# Reading a nanobody interface with a DUF3164 protein, one substitution at a time

The target is a DUF3164 family protein from Marinifilaceae, and the sequence used here may represent one domain of it. The site is a short loop carrying acidic side chains, the helices on either side of it, and a helical stretch from much later in the chain.

Target sequence: MKQTKKFTMSYPELGQRGDRVKAVLERDVLEFMKYGYDDGIAETVRVKTEQFKAILPDMYWEGQKTLTTNNKEQLKGKLVEMLGEMAFKGKLALGSNSKEYATFRFSGMNRLTDQELVVYSKHVCKTAELYQEALAKRNIDGEMITLATEATTALDNAIDAQTEAIAVREQMSVKRFELGNELYDLIVELCEVGKRIWENTNEAFYHDYVLYGSNKSANEIQVTEEEADLVNSATE

The binder is a 116-residue nanobody.

Starting sequence: QLQLVESGGGLVQAGGSMRLSCAASGSIDDYSMGWHRQAPGKQRELVAAIGKKEIYYDDSVKGRFTISRDNTKNTVYLQMNSLKVEDTAVYYCARAIPSRSSESYWGQGTQVTVSS

Predicted complex (target, then binder):
């Protein structure tokens, strides 16, 4: 079941709210003890706030994912070019109608998935080793076969790196809003209690527990998640 | 799983003194502990609490009751002096909670009866 974000303020704004609530709870610890709270409740809020702040924004993880995709595509292009050259030189060395050339199965390469291309490239390299003497007559030597084998391994590793980056981006996005929801739920609970404590005795202290205050203040500090994530990424 | 066992309750005359003890089955060093009471037909109310740094007393008992702890014995005490008939209640030891979702730990209670 997919959870959703429980709060409308931005992630940086939630972090700031956690910091402010921690400070106000330190002032009001005895009043909260009357309601059965541990005298460490401000420290609890501090820890949850810091855990939430530690998760890097989605934009950072998306950037890491994009880097792995670009690297994989570069390596794929290099490998396809190498396999195309091997096909051409193999045709010259073995003859396009030979049984030996047919064993390579060069047709259909453009339709392969990335993983299928790795498997296919391994086949081409092993087949080239089998016919090495004939291929060497047309300058398909052991070095070329070695370089193609290394390019195949590099692409295979790049596919794995991309898969991992996709998974990490998804995991970090979920973790960030889950930690945000936990912090938000705690802040809401404590602010409800704080408002009850002061509602008839101290108007200023009551307002320290109001989550959604002046509309003007909210507009001045509220940014989109995308804008806030960009600013946080730029400072790191 | 923390267990809390109260002792020391009983019958006492008004103006007298009594000391309650709460033995915990595990460490209480990192927690606030409290004494609550519930008189017949009334809601349970916090009487006193002792944390790592802070002590709370309800206004009705300030100057008469003293909460203390001995962390080496995992025990919390409530010294009750100048007892009044209004102090008659079942007294419960409890560990303070960090949030509403936290598990609560309560003792079974000990009866304190103050006669005039």
């Amino acid at each position: 079941m997919k959870q959703t974000k429980k709060f409308t303020m931005s992630y940086p704004e939630l972090g700031q709210r956690g910091d402010r609530v921690k400070a106000v709870l330190e002032r009001d610890v005895l009043e909260f003890m009357k309601y059965g709270y541990d005298d460490g409740i401000a420290e609890t809020v501090r820890v949850k706030t810091e855990q939430f702040k530690a998760i890097l924004p989605d934009m950072y993880w998306e950037g890491q994912k994009t880097l792995t995709t670009n690297n994989k595509e570069q390596l794929k292009g290099k490998l396809v070019e190498m396999l195309g050259e091997m096909a051409f030189k193999g045709k010259l060395a073995l003859g396009s109608n030979s049984k030996e050339y047919a064993t390579f199965r060069f047709s259909g390469m453009n339709r392969l998935t990335d993983q299928e291309l790795v498997v296919y490239s391994k086949h081409v390299c092993k087949t080239a080793e089998l016919y090495q003497e004939a291929l060497a007559k047309r300058n398909i030597d052991g070095e070329m076969i070695t370089l193609a084998t290394e390019a195949t391994t590099a692409l295979d590793n790049a596919i794995d790196a991309q898969t991992e980056a996709i998974a990490v981006r998804e995991q970090m996005s979920v973790k960030r809003f889950e930690l945000g929801n936990e912090l938000y739920d705690l802040i809401v609970e404590l602010c409800e209690v704080g408002k009850r404590i002061w509602e008839n005795t101290n108007e200023a202290f009551y307002h320290d527990y109001v989550l959604y205050g002046s509309n003007k203040s909210a507009n001045e500090i509220q940014v989109t998640e995308e804008e806030a994530d960009l600013v946080n990424s730029a400072t790191e | 799983q923390l267990q809390l066992v109260e002792s020391g309750g009983g019958l006492v005359q008004a103006g007298g003194s009594m000391r309650l003890s709460c033995a915990a089955s595990g460490s209480i060093d990192d927690y606030s502990m409290g004494w609550h009471r519930q008189a017949p037909g009334k809601q349970r109310e916090l009487v006193a609490a002792i944390g790592k740094k802070e002590i709370y007393y309800d206004d009705s008992v300030k100057g008469r009751f003293t909460i203390s702890r001995d962390n080496t014995k995992n025990t919390v005490y409530l010294q009750m002096n100048s007892l009044k008939v209004e102090d008659t209640a079942v007294y419960y030891c409890a560990r303070a909670i960090p949030s509403r979702s936290s598990e609560s730990y309560w003792g079974q209670g000990t009866q304190v009866t103050v006669s005039s």

All structures and binding changes here come from computer predictions, with nothing measured in the lab. Residues are numbered sequentially along each chain, without an antibody numbering scheme.

The target's loop runs from G36 to G40. In the starting model, binder S32 in CDR1 hydrogen bonds to target D38 and D39, and the CDR2 backbone at K52, K53 and E54 also bonds to D39. In CDR3, I97 pairs its backbone with that of target G36 and D38, while R100 forms a salt bridge with target E192. Binder L46 and Y56 rest against target K34.

Each trial makes one substitution in the parent, meaning the best design so far.

## CDR2 and CDR3 around the acidic loop

Trial 1 is E54K, a charge reversal in CDR2. Binder E54 lies against target V29, M33 and D39, in addition to its backbone hydrogen bond to D39. After E54K, the binder likely binds far more loosely, and the starting design remains the parent.

The model no longer settles on a reliable placement for the nanobody. That leaves no trustworthy contacts with which to explain the loss.

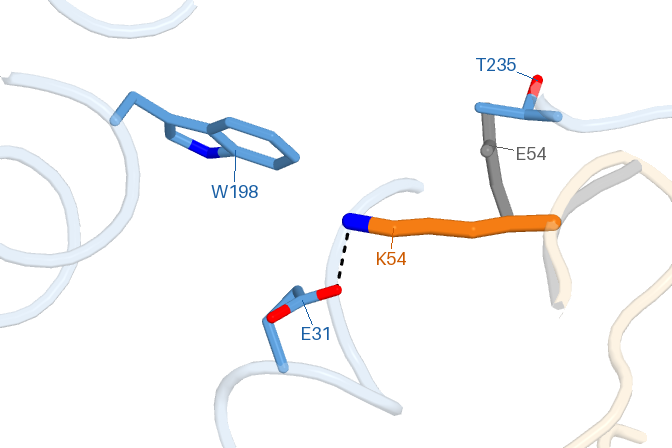
E54K with the old binder laid onto the new pose, showing the old side chain in gray, the new one in orange, and target E31, W198 and T235 in blue. The close-ups each come from a single predicted structure, whose polar contacts are dashed; the discussion ignores those that don't recur across predictions.

Trial 2 makes A96L in CDR3, where the small alanine touches only target D38. Placed in the parent, A96L shifts predicted binding favorably, and this variant becomes the new parent.

The leucine keeps the contact with D38 and also reaches target M33, G36 and Y37, although binder S32 loses its backbone hydrogen bond to D38. The larger nonpolar side chain probably fills space that alanine leaves open, burying more surface where the target's helix meets its loop.

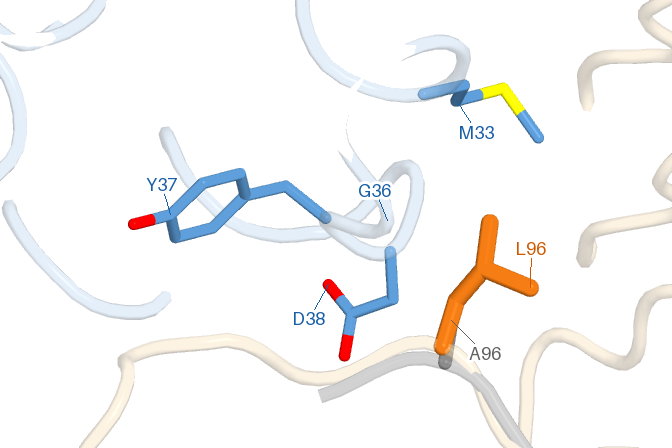
A96L with target M33, G36, Y37 and D38.

Trial 3 applies E54K to the parent that now carries L96. Here binder E54 touches target V29, L30, M33 and D39, with the same backbone bond to D39. In this binder, E54K is predicted to be roughly neutral for binding, and it is not carried forward.

The lysine still meets V29 and D39 and keeps the backbone bond, but loses L30 and M33. The contrast with trial 1 suggests that L96 steadies the interface enough to absorb the change. A substitution's effect can depend heavily on the sequence around it.

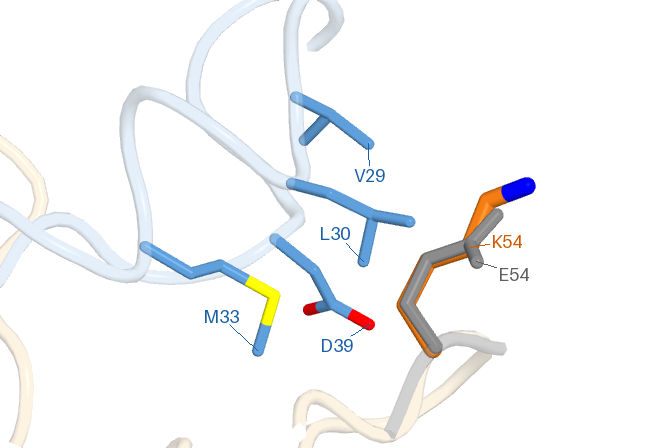
E54K with target V29, L30, M33 and D39.

## CDR3 between the loop and the helices

Trial 4 is S99H. Binder S99 only grazes target Y37, L186 and E189. Adding S99H should make binding little different, so the parent keeps its serine.

The histidine settles against target L186, but that contact brings no clear predicted benefit. Perhaps it buries too little surface to offset the cost of taking a polar ring partly out of water.

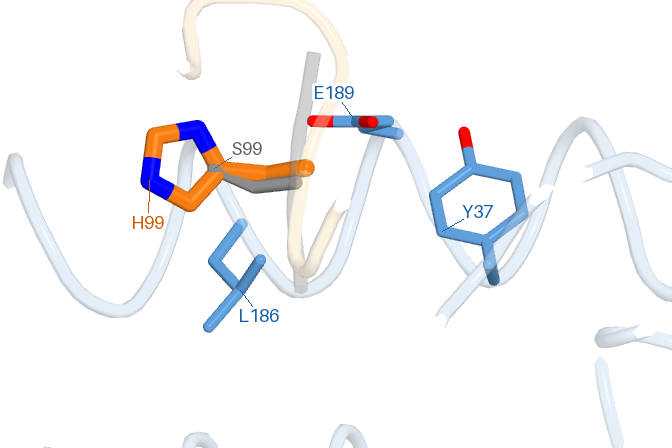
S99H with target Y37, L186 and E189.

Trial 5 makes L96V, replacing the binder leucine that contacts target M33, G36, Y37 and D38. When L96V is introduced into the parent, predicted binding is greatly weakened, and L96 stays.

The valine variant has no dependable docked arrangement, so any explanation rests on chemistry. Valine is nonpolar like leucine, but it is shorter and branches right next to the backbone. Since alanine also ranks below leucine, this position appears to need reach and shape as well as hydrophobicity.

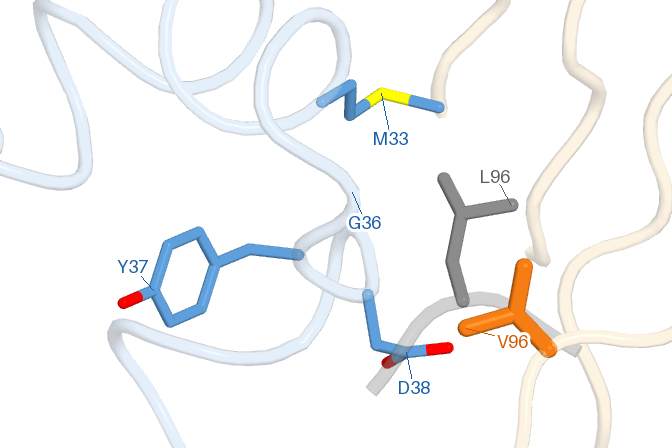
L96V with target M33, G36, Y37 and D38.

## CDR2 against the helix carrying target M33

Trial 6 is A49E in CDR2, where the alanine makes only glancing contact with target M33. With A49E, the nanobody is expected to bind much more loosely, and the substitution is dropped.

The prediction cannot place this variant with confidence. One plausible reason is that a longer, charged side chain fits poorly beside a nonpolar methionine, on a site that already carries acidic groups. It could also disturb the nanobody's own packing.

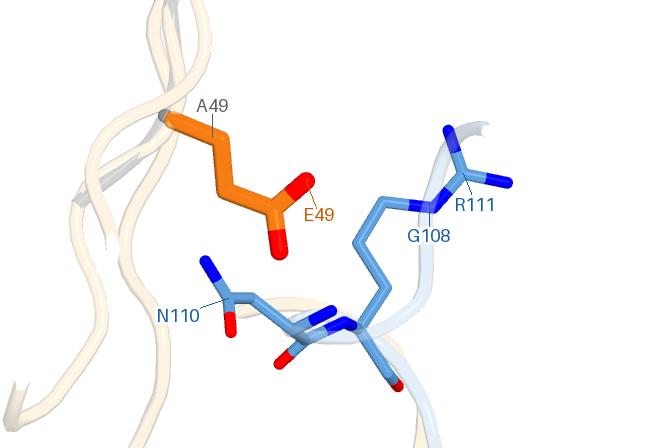
A49E with the old binder laid onto the new pose, alongside target G108, N110 and R111.

Trial 7 makes E54Y. The parent's glutamate sits against target V29, L30, M33 and D39 and bonds to D39 through its backbone. E54Y leaves computed binding about where it was, and the parent is unchanged.

The tyrosine retains V29, L30 and D39, including the backbone bond, but loses M33. Elsewhere, binder R100 gives up a salt bridge that it forms with target E189 in this parent. With L96 present, glutamate, lysine and tyrosine perform similarly at position 54, which suggests that their shared backbone bond matters more than the side chain.

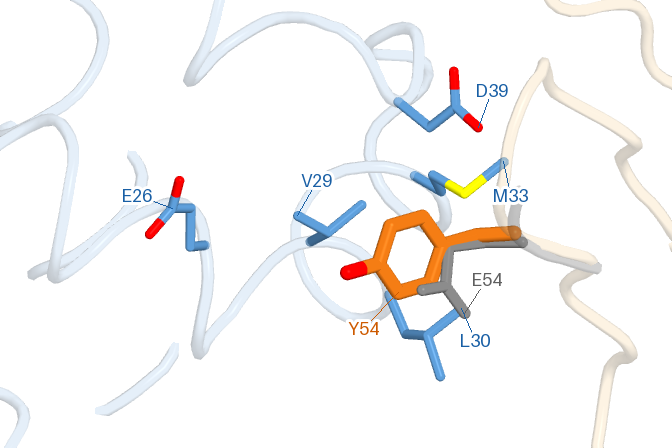
E54Y with target E26, V29, L30, M33 and D39.

## CDR3 and the helices at target E189 and I41

Trial 8 is R100N. Binder R100 forms salt bridges with target E189 and E192, and it also lies along E189 and makes a backbone hydrogen bond to it. Applied to this binder, R100N is predicted to be detrimental to binding, so R100 is retained.

The asparagine holds no consistent contact with the target, and binder Y56 loses its contact with target M33. A short, neutral amide presumably lacks both the length and the positive charge that let arginine engage these glutamates.

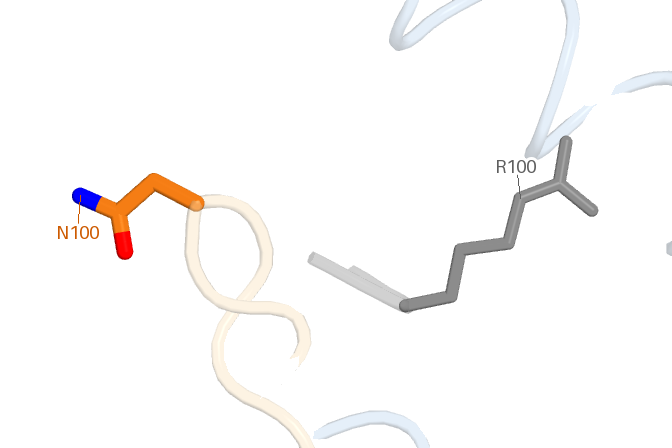
R100N with the old binder laid onto the new pose and no target residue close enough to draw.

Trial 9 makes P98H at a CDR3 proline that rests on target D38. With P98H added, binding should be about the same, and the variant is set aside.

The histidine stays on D38 and adds a backbone hydrogen bond to target T44. Binder S32 gains hydrogen bonds to D38, and binder I97 now touches target Y37. However, binder L96 loses contact with target M33 and D38, and R100 loses its backbone bond to target E189. These gains and losses may simply cancel.

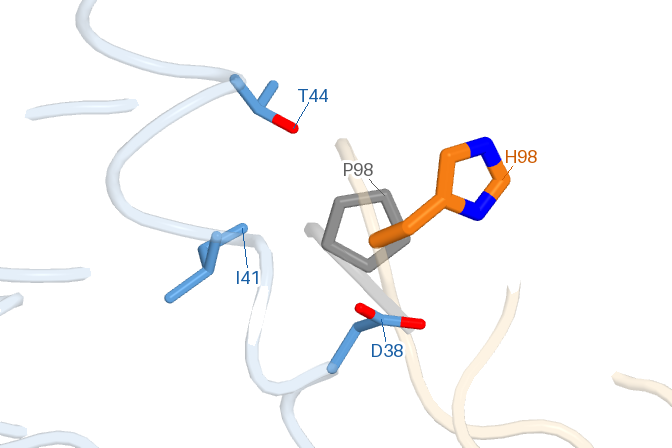
P98H with target D38, I41 and T44.

Trial 10 is P98L, replacing the same proline against target D38. When P98L enters the parent, modelled binding improves. The new parent carries both A96L and P98L.

L98 contacts target D38, G40 and I41. As with histidine, binder S32 gains hydrogen bonds to D38, I97 meets target Y37, and L96 loses target M33, so those shared changes are unlikely to explain the gain alone. More likely, leucine offers a good nonpolar match for I41 while preserving the L96 contact with D38 and the R100 backbone bond to target E189.

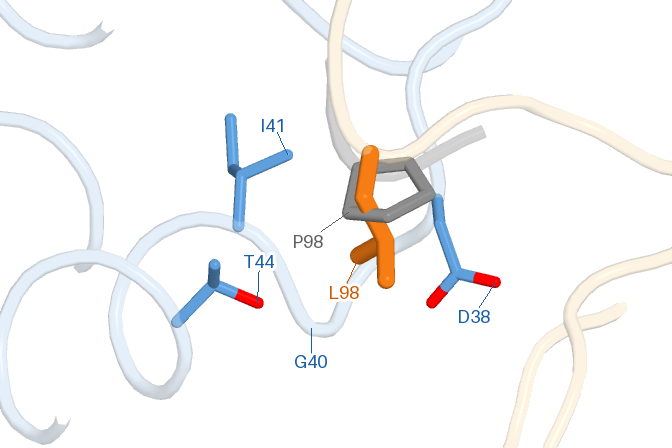
P98L with target D38, G40, I41 and T44.

## CDR1 and CDR2 around target D39

Trial 11 makes I50A in CDR2, where the isoleucine just brushes target M33. After I50A, the nanobody is predicted to bind much as before, and the parent keeps I50.

The alanine has no persistent contact with the target. Since the isoleucine has so little to begin with, this side chain probably contributes little directly to the interface.

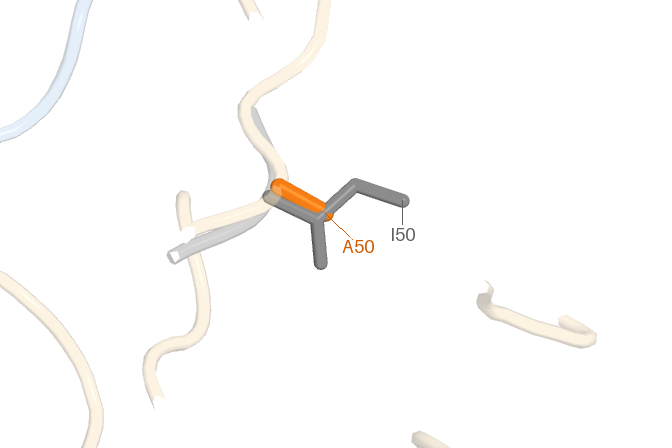
I50A, with no target residue close enough to draw.

Trial 12 is G51K. Binder G51 sits at the edge of contact with target M33 and D39. In the parent, G51K shifts predicted binding unfavorably, and the glycine stays.

The nanobody docks differently, with the lysine only skimming target M59 and E62, outside the original site. Glycine may be useful here for its small size or its backbone freedom, since binder residues 52 to 54 approach D39 closely enough to bond through their main chain.

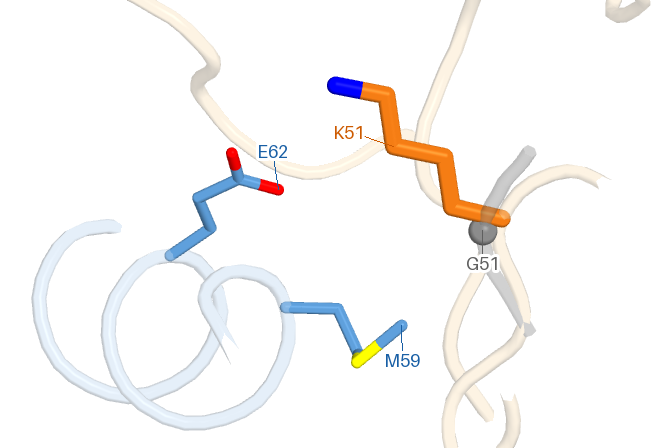
G51K with the old binder laid onto the new pose, alongside target M59 and E62.

Trial 13 makes S32N in CDR1. Binder S32 nestles against target D38, hydrogen bonds to D38 and D39, and makes further bonds involving its own backbone and that of D39. The prediction is that S32N harms binding, so it is not kept.

The binder again takes a different position, with N32 touching target M59 and hydrogen bonding to E62. Asparagine can also donate hydrogen bonds, but its bulkier amide probably cannot fit the close network that serine's hydroxyl makes with the loop.

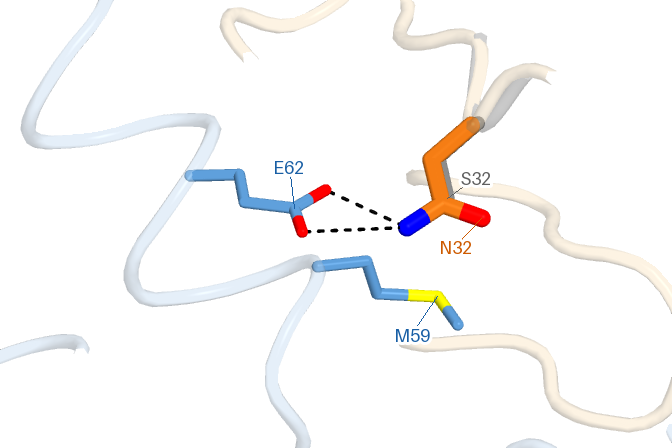
S32N with the old binder laid onto the new pose, alongside target M59 and E62.

Trial 14 is K52R, at a CDR2 lysine whose backbone hydrogen bonds to target D39. Adding K52R is expected to make no real difference to binding, and the parent stays as it is.

The arginine makes the same bond. Swapping one long, positive side chain for another plausibly matters little when the contact runs through the main chain.

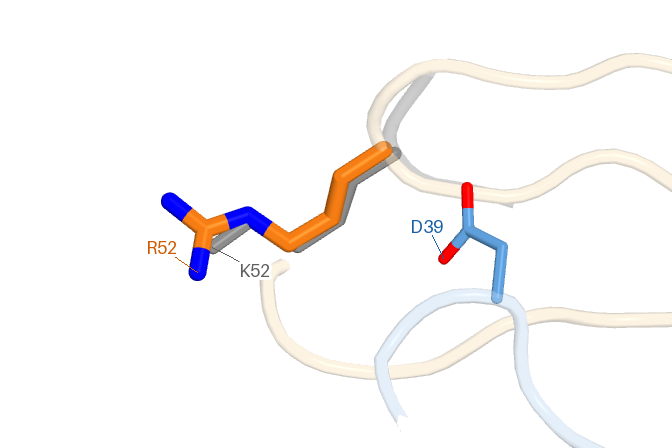
K52R with target D39.

Trial 15 tests E54K in the parent carrying both L96 and L98. Binder E54 again touches target V29, L30, M33 and D39, with its backbone bonded to D39. When E54K is introduced, computed binding is essentially unchanged, and E54 remains.

This time the lysine reproduces all of those contacts. That fits the idea that position 54 tolerates different side chains once CDR3 is well seated.

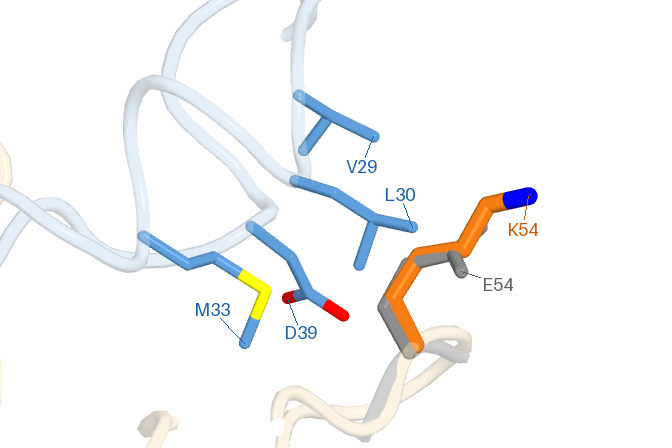
E54K with target V29, L30, M33 and D39.

## The whole interface

The best design overall is the one from trial 10, carrying A96L and P98L. It ranks far above the start in predicted binding, although confidence in its modelled interface is only moderate.

Final sequence: QLQLVESGGGLVQAGGSMRLSCAASGSIDDYSMGWHRQAPGKQRELVAAIGKKEIYYDDSVKGRFTISRDNTKNTVYLQMNSLKVEDTAVYYCARLILSRSSESYWGQGTQVTVSS

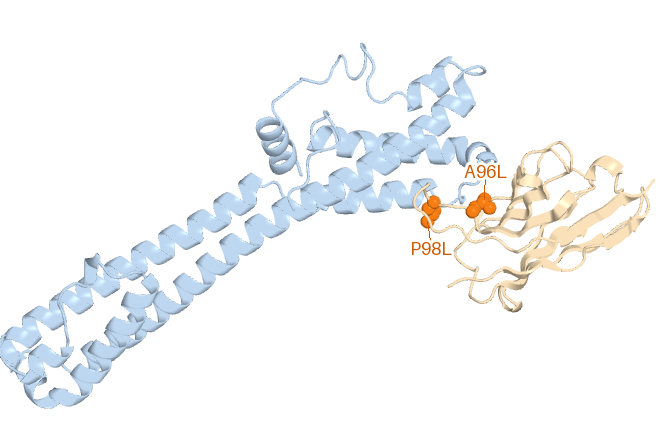
The final complex, with the target in pale blue, the binder in pale orange, and the side chains from A96L and P98L as orange spheres.

The predictions favor a binder that holds the target's G36 to G40 loop with hydrogen bonds and surrounds it with nonpolar packing. The bonds come from a small serine at binder position 32 and from the backbone at 52 to 54 and 97. Leucine does best among the residues tried at 96, against target G36, Y37 and D38, and at 98, where it reaches target I41. A long, positive arginine at binder position 100 suits target E189 and E192. Binder L46 and Y56 cover target K34, though no trial varies them.

The same predictions argue against shorter side chains at binder position 96, losing the arginine at 100, and replacing the small residues at 32, 49 and 51 with larger polar or charged ones. Positions 50, 52 and 99 accept the substitutions tried without clear benefit, and so does 54, but only in designs that already carry L96.